# Reshaping a helical minibinder against a cupin protein

The starting design was a 67-residue helical minibinder, set against a cupin domain-containing protein from *Cryptosporangium*. Every structure and outcome here was predicted by a model, and no binding was measured.

Target sequence: MLDYPEPYLLAPSALTPTALRERASSVVIDDAVLAALPVGGAVELRGNFLYDAWLVNLGPDAASDLHAHEAGYGAVAVVSGALRETRASRDGLDERVVLPGAAVTTRPGDTHRLTVEGAGAVAVYLASPPRGAAPRIVTSASAVPVVPAAAV

Starting binder: SIYDELTEEEKKELIEKGEKGYESGDMTEYLEELEKVSKKRGLSKDEAQILLVNVFLMIEDEIKARQ

Modelled complex:
Amino acid sequence: MLDYPEPYLLAPSALTPTALRERASSVVIDDAVLAALPVGGAVELRGNFLYDAWLVNLGPDAASDLHAHEAGYGAVAVVSGALRETRASRDGLDERVVLPGAAVTTRPGDTHRLTVEGAGAVAVYLASPPRGAAPRIVTSASAVPVVPAAAV
Amino acid sequence: SIYDELTEEEKKELIEKGEKGYESGDMTEYLEELEKVSKKRGLSKDEAQILLVNVFLMIEDEIKARQ
């Protein structure tokens, strides 16, 4: 049976969460880029008209809150270290650890938080449609600086 | 990958129309060809979008290598 996608999905405002997760998990990061990215820093990776991408080096006190309301899908893939995802549920909070090779997605209306599990993590953050800005990272120790693009 | 399973004719059409789109800024023909291939092969929406992104990245890589 032909699945008839919406006429405008391939000229879309956003990628599906599955496509975005797959893209996030497929990003290959040059060791030189990893070595040059300071803790608390972020660098823009190659994106296109469908999504933007950022590599973020997260110290142990880093968190990102992905709150409801605005359109857009997100995906976060762990490159090294580990993250802890906390989601609100009917009965409280659900938590899981996200390891290298795994990723999480965010849909419009989702509310969840990513924190660092352990000493640090490096992760790829994708947004579709493109946001045009670095992911918002909150830290208890200090403001996370925006690192100018150094990729390629 | 899905791209690797395409026929040489399908790959050629996607690359040609994608390169035109990259150069012109008008992605219409590329997206139409993607939809045609996706329907022919019974791809899900997710699979079609994965193919779309992967082919576009290949096109960007090739064009940049020529520069």
């Amino acid at each position: 049976m032909l699945d008839y996608p919406e006429p405008y999905l391939l000229a879309p405002s956003a990628l599906t969460p599955t496509a975005l997760r797959e893209r996030a998990s497929s990003v290959v990061i040059d060791d030189a880029v990893l070595a040059a990215l300071p803790v608390g820093g972020a660098v823009e990776l190659r994106g296109n008209f469908l999504y933007d991408a950022w590599l973020v080096n997260l110290g142990p006190d880093a968190a990102s809150d992905l709150h409801a309301h605005e359109a857009g899908y997100g995906a976060v893939a762990v490159v090294s270290g580990a993250l802890r995802e906390t989601r609100a549920s009917r009965d409280g909070l659900d938590e899981r650890v996200v390891l290298p090779g795994a990723a999480v997605t965010t849909r419009p209306g989702d509310t969840h938080r990513l924190t660092v599990e352990g000493a640090g993590a490096v992760a790829v953050y994708l947004a579709s449609p493109p946001r045009g800005a670095a992911p918002r990272i909150v830290t208890s120790a200090s403001a996370v600086p925006v690192v100018p693009a150094a990729a390629v | 990958s899905i791209y690797d399973e395409l026929t040489e004719e399908e790959k050629k059409e996607l690359i040609e129309k994608g390169e035109k789109g990259y150069e012109s800024g008008d992605m219409t023909e590329y997206l139409e060809e993607l939809e045609k291939v996706s329907k022919k092969r019974g791809l899900s929406k997710d699979e079609a979008q994965i193919l779309l992104v992967n082919v576009f990245l290949m096109i960007e890589d090739e064009i940049k290598a020529r520069q």

The binder's third helix lay across a short target helix and its neighbouring loops. Near one end, binder D46 hydrogen-bonded to target T16 and T18, and binder Q49 to T16. In the middle, binder I50, L52, V53, F56 and L57 covered a patch that included target L15, A19, R23, F49 and L50. At the far end, binder E60 and D61 formed salt bridges with target R46. Binder helix 2 and the loop before it added contacts along the side.

Each trial mutated the binder and was compared with the working design, the best one up to that point.

## Trial 1: L31M

The L31M variant was predicted to bind more strongly than the starting design. On helix 2, leucine had rested against target L10 and A11, whereas methionine reached L9, P12 and F49. Its longer, flexible chain probably suited that nonpolar surface. Binder Q49 also gained a hydrogen bond to the backbone of target A14. This became the working design.

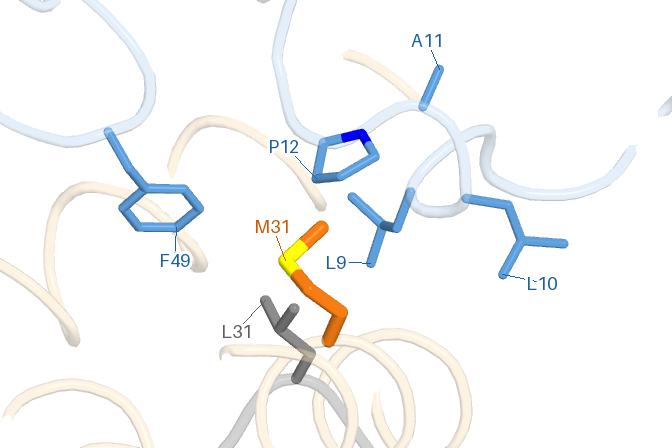
L31M near target L9, P12 and F49, with the old side chain gray, the new one orange and target residues blue. In every panel, a dashed line is a polar contact in that particular model; the text goes by what most predictions agree on, which may be fewer bonds.

## Trial 2: E35D/F56Y

Predicted affinity for E35D/F56Y stayed about the same. The shorter aspartate on helix 2 kept target L9 but lost L10, while tyrosine on helix 3 lay against target N48 and F49 just as phenylalanine had. Neither mutation was kept.

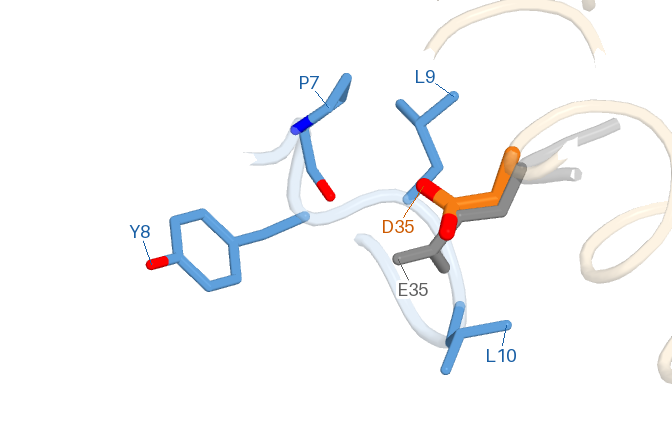
E35D beside target P7, Y8, L9 and L10.

## Trial 3: E19V/E35Q/A48K

With E19V/E35Q/A48K, recognition of the target was expected to deteriorate sharply, and no reliable pose emerged. Binder E19, on helix 1, had made no lasting contact, E35 had touched target L9 and L10, and A48, on helix 3, had grazed L9. A long, charged lysine may have fitted poorly there, but the trial could not separate the three mutations. All were dropped.

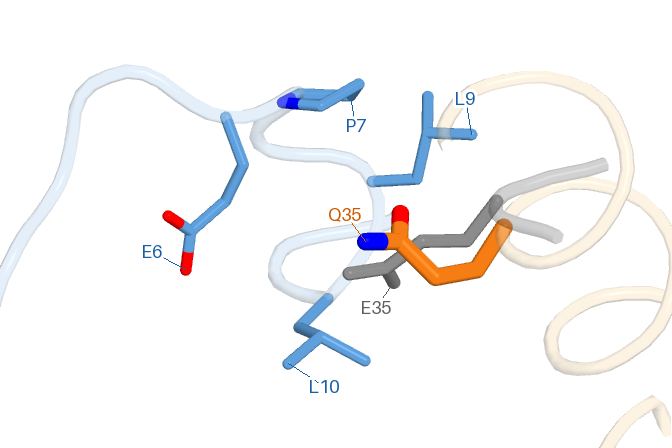
E35Q laid onto the earlier design's pose, near target E6, P7, L9 and L10.

## Trial 4: K45E

Honestly, K45E looked like a wash in the prediction. Lysine, near the start of helix 3, had leaned on target Y8 and T16, and glutamate kept only T16. Reversing the charge mattered little, suggesting that this spot had no strong charge preference. The working design kept its lysine.

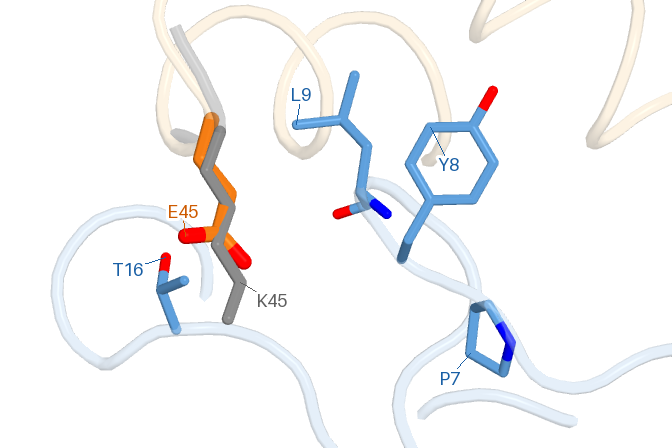
K45E beside target P7, Y8, L9 and T16.

## Trial 5: D46V/A48R/L57Y

Modelled binding by D46V/A48R/L57Y trailed far behind the working design, and the binder could not be placed with confidence. Valine could not supply the hydrogen bonds that binder D46 had made to target T16 and T18. Position 48 received a long, positive side chain, and a bulky ring replaced the leucine against target R23. Any of these could have hurt, and none was kept.

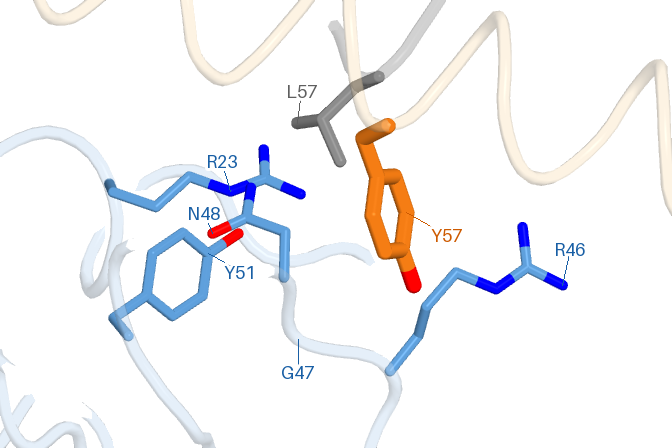
L57Y among target R23, R46, G47, N48 and Y51.

## Trial 6: L43F/K45G

The L43F/K45G variant was computed to bind about as strongly as the working design. Binder loop position 43 made no lasting contact with either side chain. Glycine at 45 only brushed target E6 and Y8, and binder Q49 traded its bond to the target A14 backbone for packing on T16. The lysine seemed dispensable, but the working design stood.

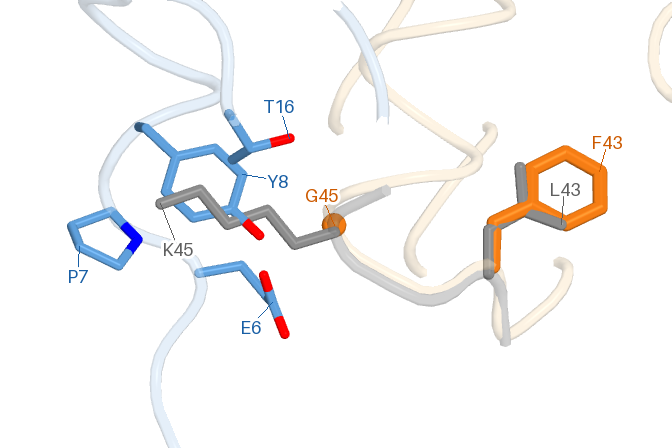
K45G and L43F, with target E6, P7, Y8 and T16.

## Trial 7: M31V/E32K/F56Y

Predicted affinity for M31V/E32K/F56Y went up. Valine kept only target F49 from the methionine's contacts, position 32 stayed off the interface, and Y56 held the same place against target N48 and F49. These contacts did not explain the gain, and no single mutation could be credited. All three entered the working design.

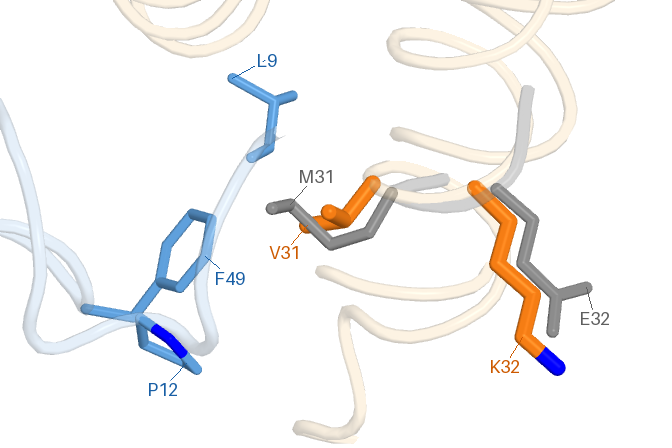
M31V and E32K, with target L9, P12 and F49.

## Trial 8: S44I/D46Y/V53I

Recognition was predicted to fall steeply with S44I/D46Y/V53I, which yielded no dependable pose. Binder S44 had sat in a loop without lasting contact. Tyrosine replaced the compact aspartate bonded to target T16 and T18, while isoleucine added bulk where valine had nestled against target L15, R23 and Y51. Lost hydrogen bonds and crowding were both plausible causes. The variant was discarded.

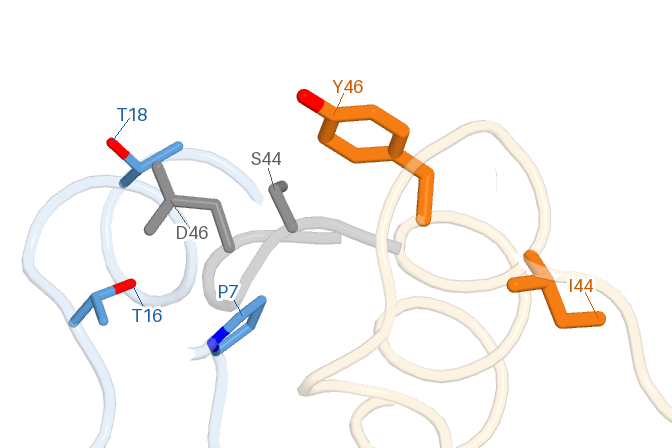
D46Y and S44I laid onto the earlier design's pose, near target P7, T16 and T18.

## Trial 9: K39E/D46A/L52T

Frankly, the K39E/D46A/L52T model looked like a big step backward, with no trustworthy pose. Binder K39, on helix 2, had been off the interface. Threonine put a smaller, polar group where leucine had met target L50, and alanine removed the carboxylate at 46. Three different replacements for D46 had now accompanied a lost pose, implicating its hydrogen bonds, although none was tested alone. Nothing was carried forward.

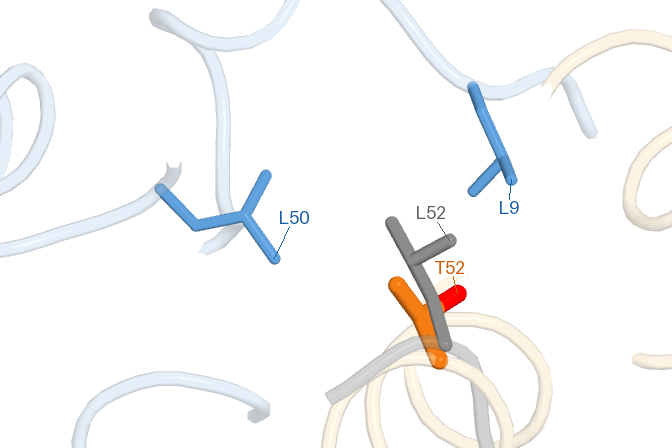
L52T laid onto the earlier design's pose, beside target L9 and L50.

## Trial 10: Y56A

Computed binding by Y56A fell short of the working design's. The tyrosine ring had covered target N48 and F49, which alanine scarcely reached. Binder Y22 and Y30 picked up contact with F49 as V31 lost it, but apparently could not compensate. This single mutation argued for a broad aromatic face at 56, and tyrosine stayed.

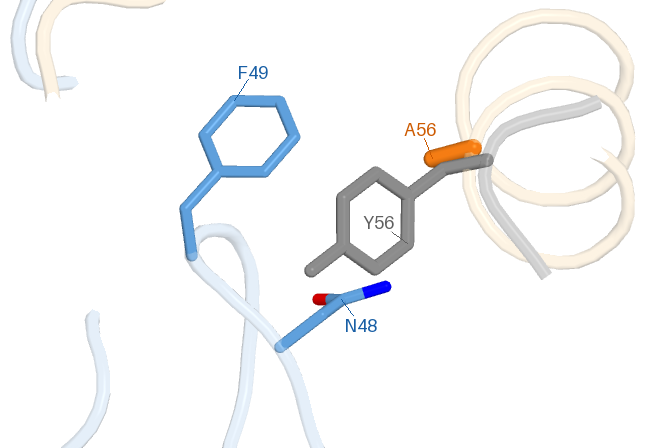
Y56A opposite target N48 and F49.

## Trial 11: I50V/V53S/L57A

The I50V/V53S/L57A variant was predicted to bind far less strongly. V50 still touched target A19 and E22, and A57 still touched R23, but S53 kept only L15, losing R23 and Y51. Binder Q49 also lost a hydrogen bond to target T16. Stripping nonpolar bulk from the middle of helix 3 probably loosened the fit, so the original residues remained.

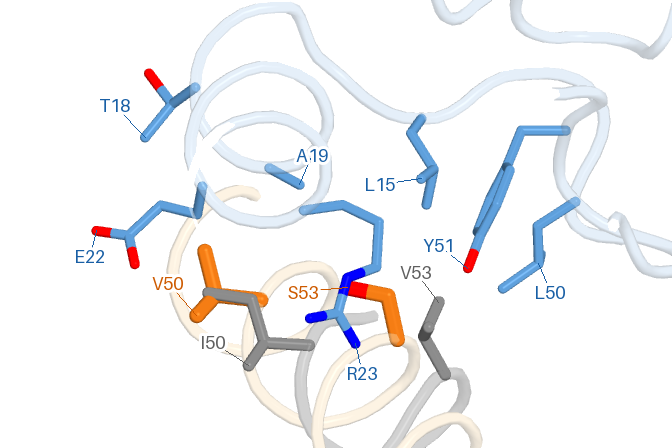
V53S and I50V, with target L15, A19, E22, R23 and Y51.

## Trial 12: A48K

Predicted affinity for A48K went down. Neither alanine nor lysine made steady contact with the target, yet the pose shifted, so the cost was probably indirect. Lysine may therefore have contributed to the larger drop in trial 3. Alanine was retained.

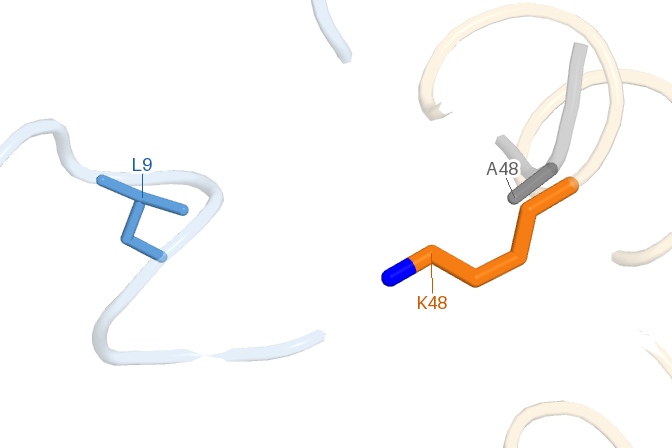
A48K near target L9.

## Trial 13: E35M/Q49S

With E35M/Q49S, recognition was expected to improve greatly. Glutamate had only skimmed target Y8, L9 and L10, whereas methionine settled against Y4 and E6. Serine gave up several of glutamine's contacts but kept the hydrogen bond to the target T16 backbone. Its small size may have let helix 3 sit more snugly, as binder V53 gained target L50.

Binder Y30 also reached target F49, and the gain came despite losing the salt bridges to target R46. Both mutations joined the working design, their separate shares unknown.

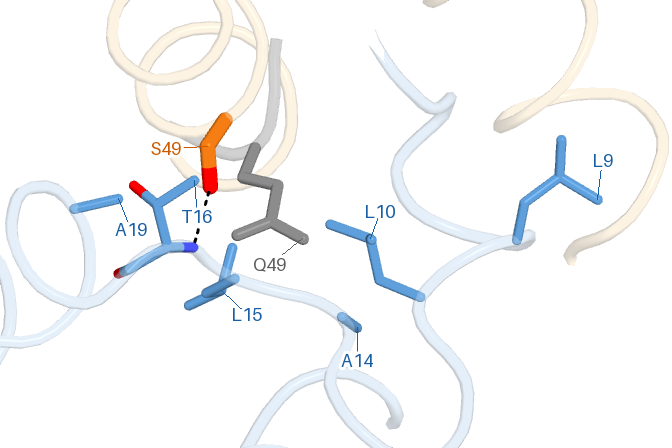
Q49S beside target A14, L15, T16 and A19.

## Trial 14: Y30F/K45R/V53Y

On the model's evidence, Y30F/K45R/V53Y looked like a step backward. F30, on helix 2, nearly lost target F49, while R45 made a backbone hydrogen bond with target Y8. Y53 kept target L15 but exchanged L50 and Y51 for A19 and R23, and the pose moved. The ring may have been too large for the valine's niche. The salt bridges to target R46 returned, but the variant was set aside.

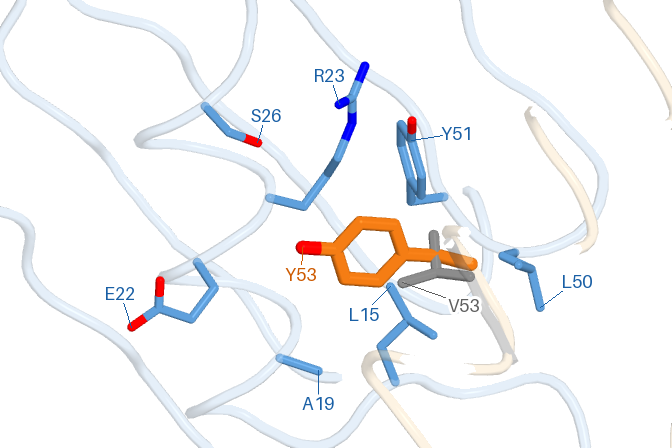
V53Y among target L15, A19, R23, L50 and Y51.

## Trial 15: K32L/K45M

Predicted binding by K32L/K45M resembled that of the working design. Position 32 remained off the interface, and methionine at 45 exchanged the lysine's contact with target Y4 for a light touch on T16. Nonpolar side chains seemed to offer nothing at these peripheral sites, and neither was adopted.

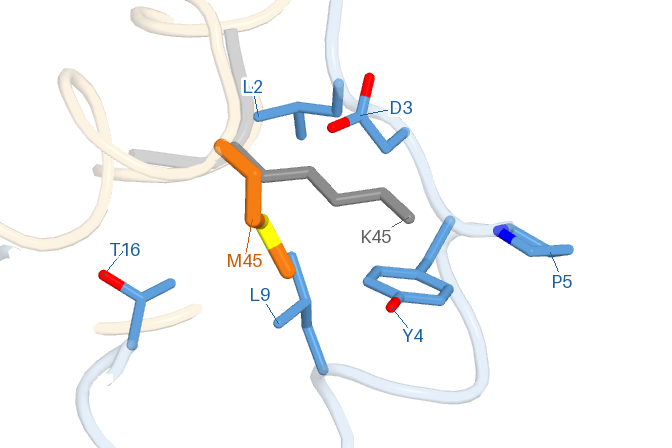
K45M near target Y4, P5, L9 and T16.

## Trial 16: M27L

The M27L variant was modelled as binding less strongly. In the loop before helix 2, leucine kept target F49 and added L50. However, the pose shifted, binder Y30 and V31 lost F49, and binder M35 lost target Y4. The new local contact apparently came at the expense of helix 2, so methionine stayed.

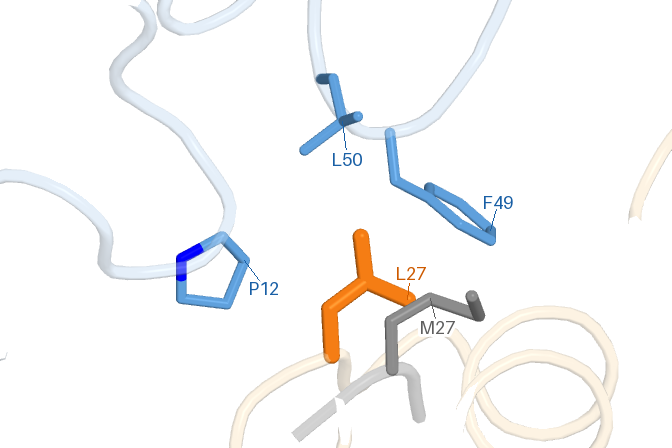
M27L beside target P12, F49 and L50.

## Trial 17: M27N/V31Y/K45E

Predicted affinity for M27N/V31Y/K45E rose. Asparagine kept the contact with target F49, and E45 moved from target Y4 to T16. Tyrosine at 31 left F49 to lie against target P12 and S13, hydrogen-bonding to the P12 backbone.

The pose shifted, taking binder M35 away from target Y4 and E6, while binder L57 and E60 engaged target R46. A ring with a polar tip plausibly suited the P12 loop, but it was never tested alone. All three mutations were kept.

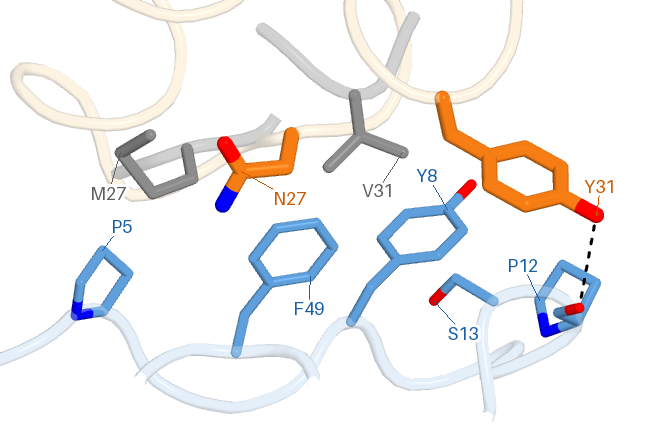
V31Y and M27N, with target P12, S13 and F49.

## The final design

The trial 17 variant was the best overall, with a confidently modelled interface and predicted binding far stronger than at the start. It carried M27N/L31Y/E32K/E35M/K45E/Q49S/F56Y.

Final binder: SIYDELTEEEKKELIEKGEKGYESGDNTEYYKELMKVSKKRGLSEDEASILLVNVYLMIEDEIKARQ

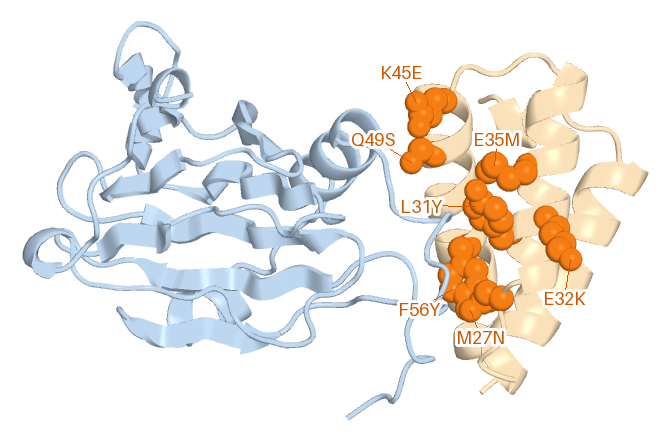
The final complex, with the target pale blue, the binder pale orange and side chains that differ from the start as orange spheres.

## What this target wants

The predictions favored a helix anchored at target T16 and T18, with aspartate at binder position 46 and a small hydrogen-bonding serine at 49. Beside these, they favored nonpolar I50, L52, V53 and L57. Variants that shrank this patch or enlarged position 53 fared worse, though always with several mutations at once.

Around target N48 and F49, the models preferred an aromatic ring at binder 56, supported by Y30 and N27. Tyrosine at 31 suited the target P12 loop in the final pose. Methionine at 35 arrived with the largest gain, although its contacts did not last.

Acidic binder residues at 60 and 61 complemented target R46, but those salt bridges did not track predicted affinity. Binder positions 32, 43 and 45 appeared tolerant. The clearest things to avoid, each tested alone, were alanine at 56, lysine at 48 and leucine at 27, and the predictions also warned against replacing D46.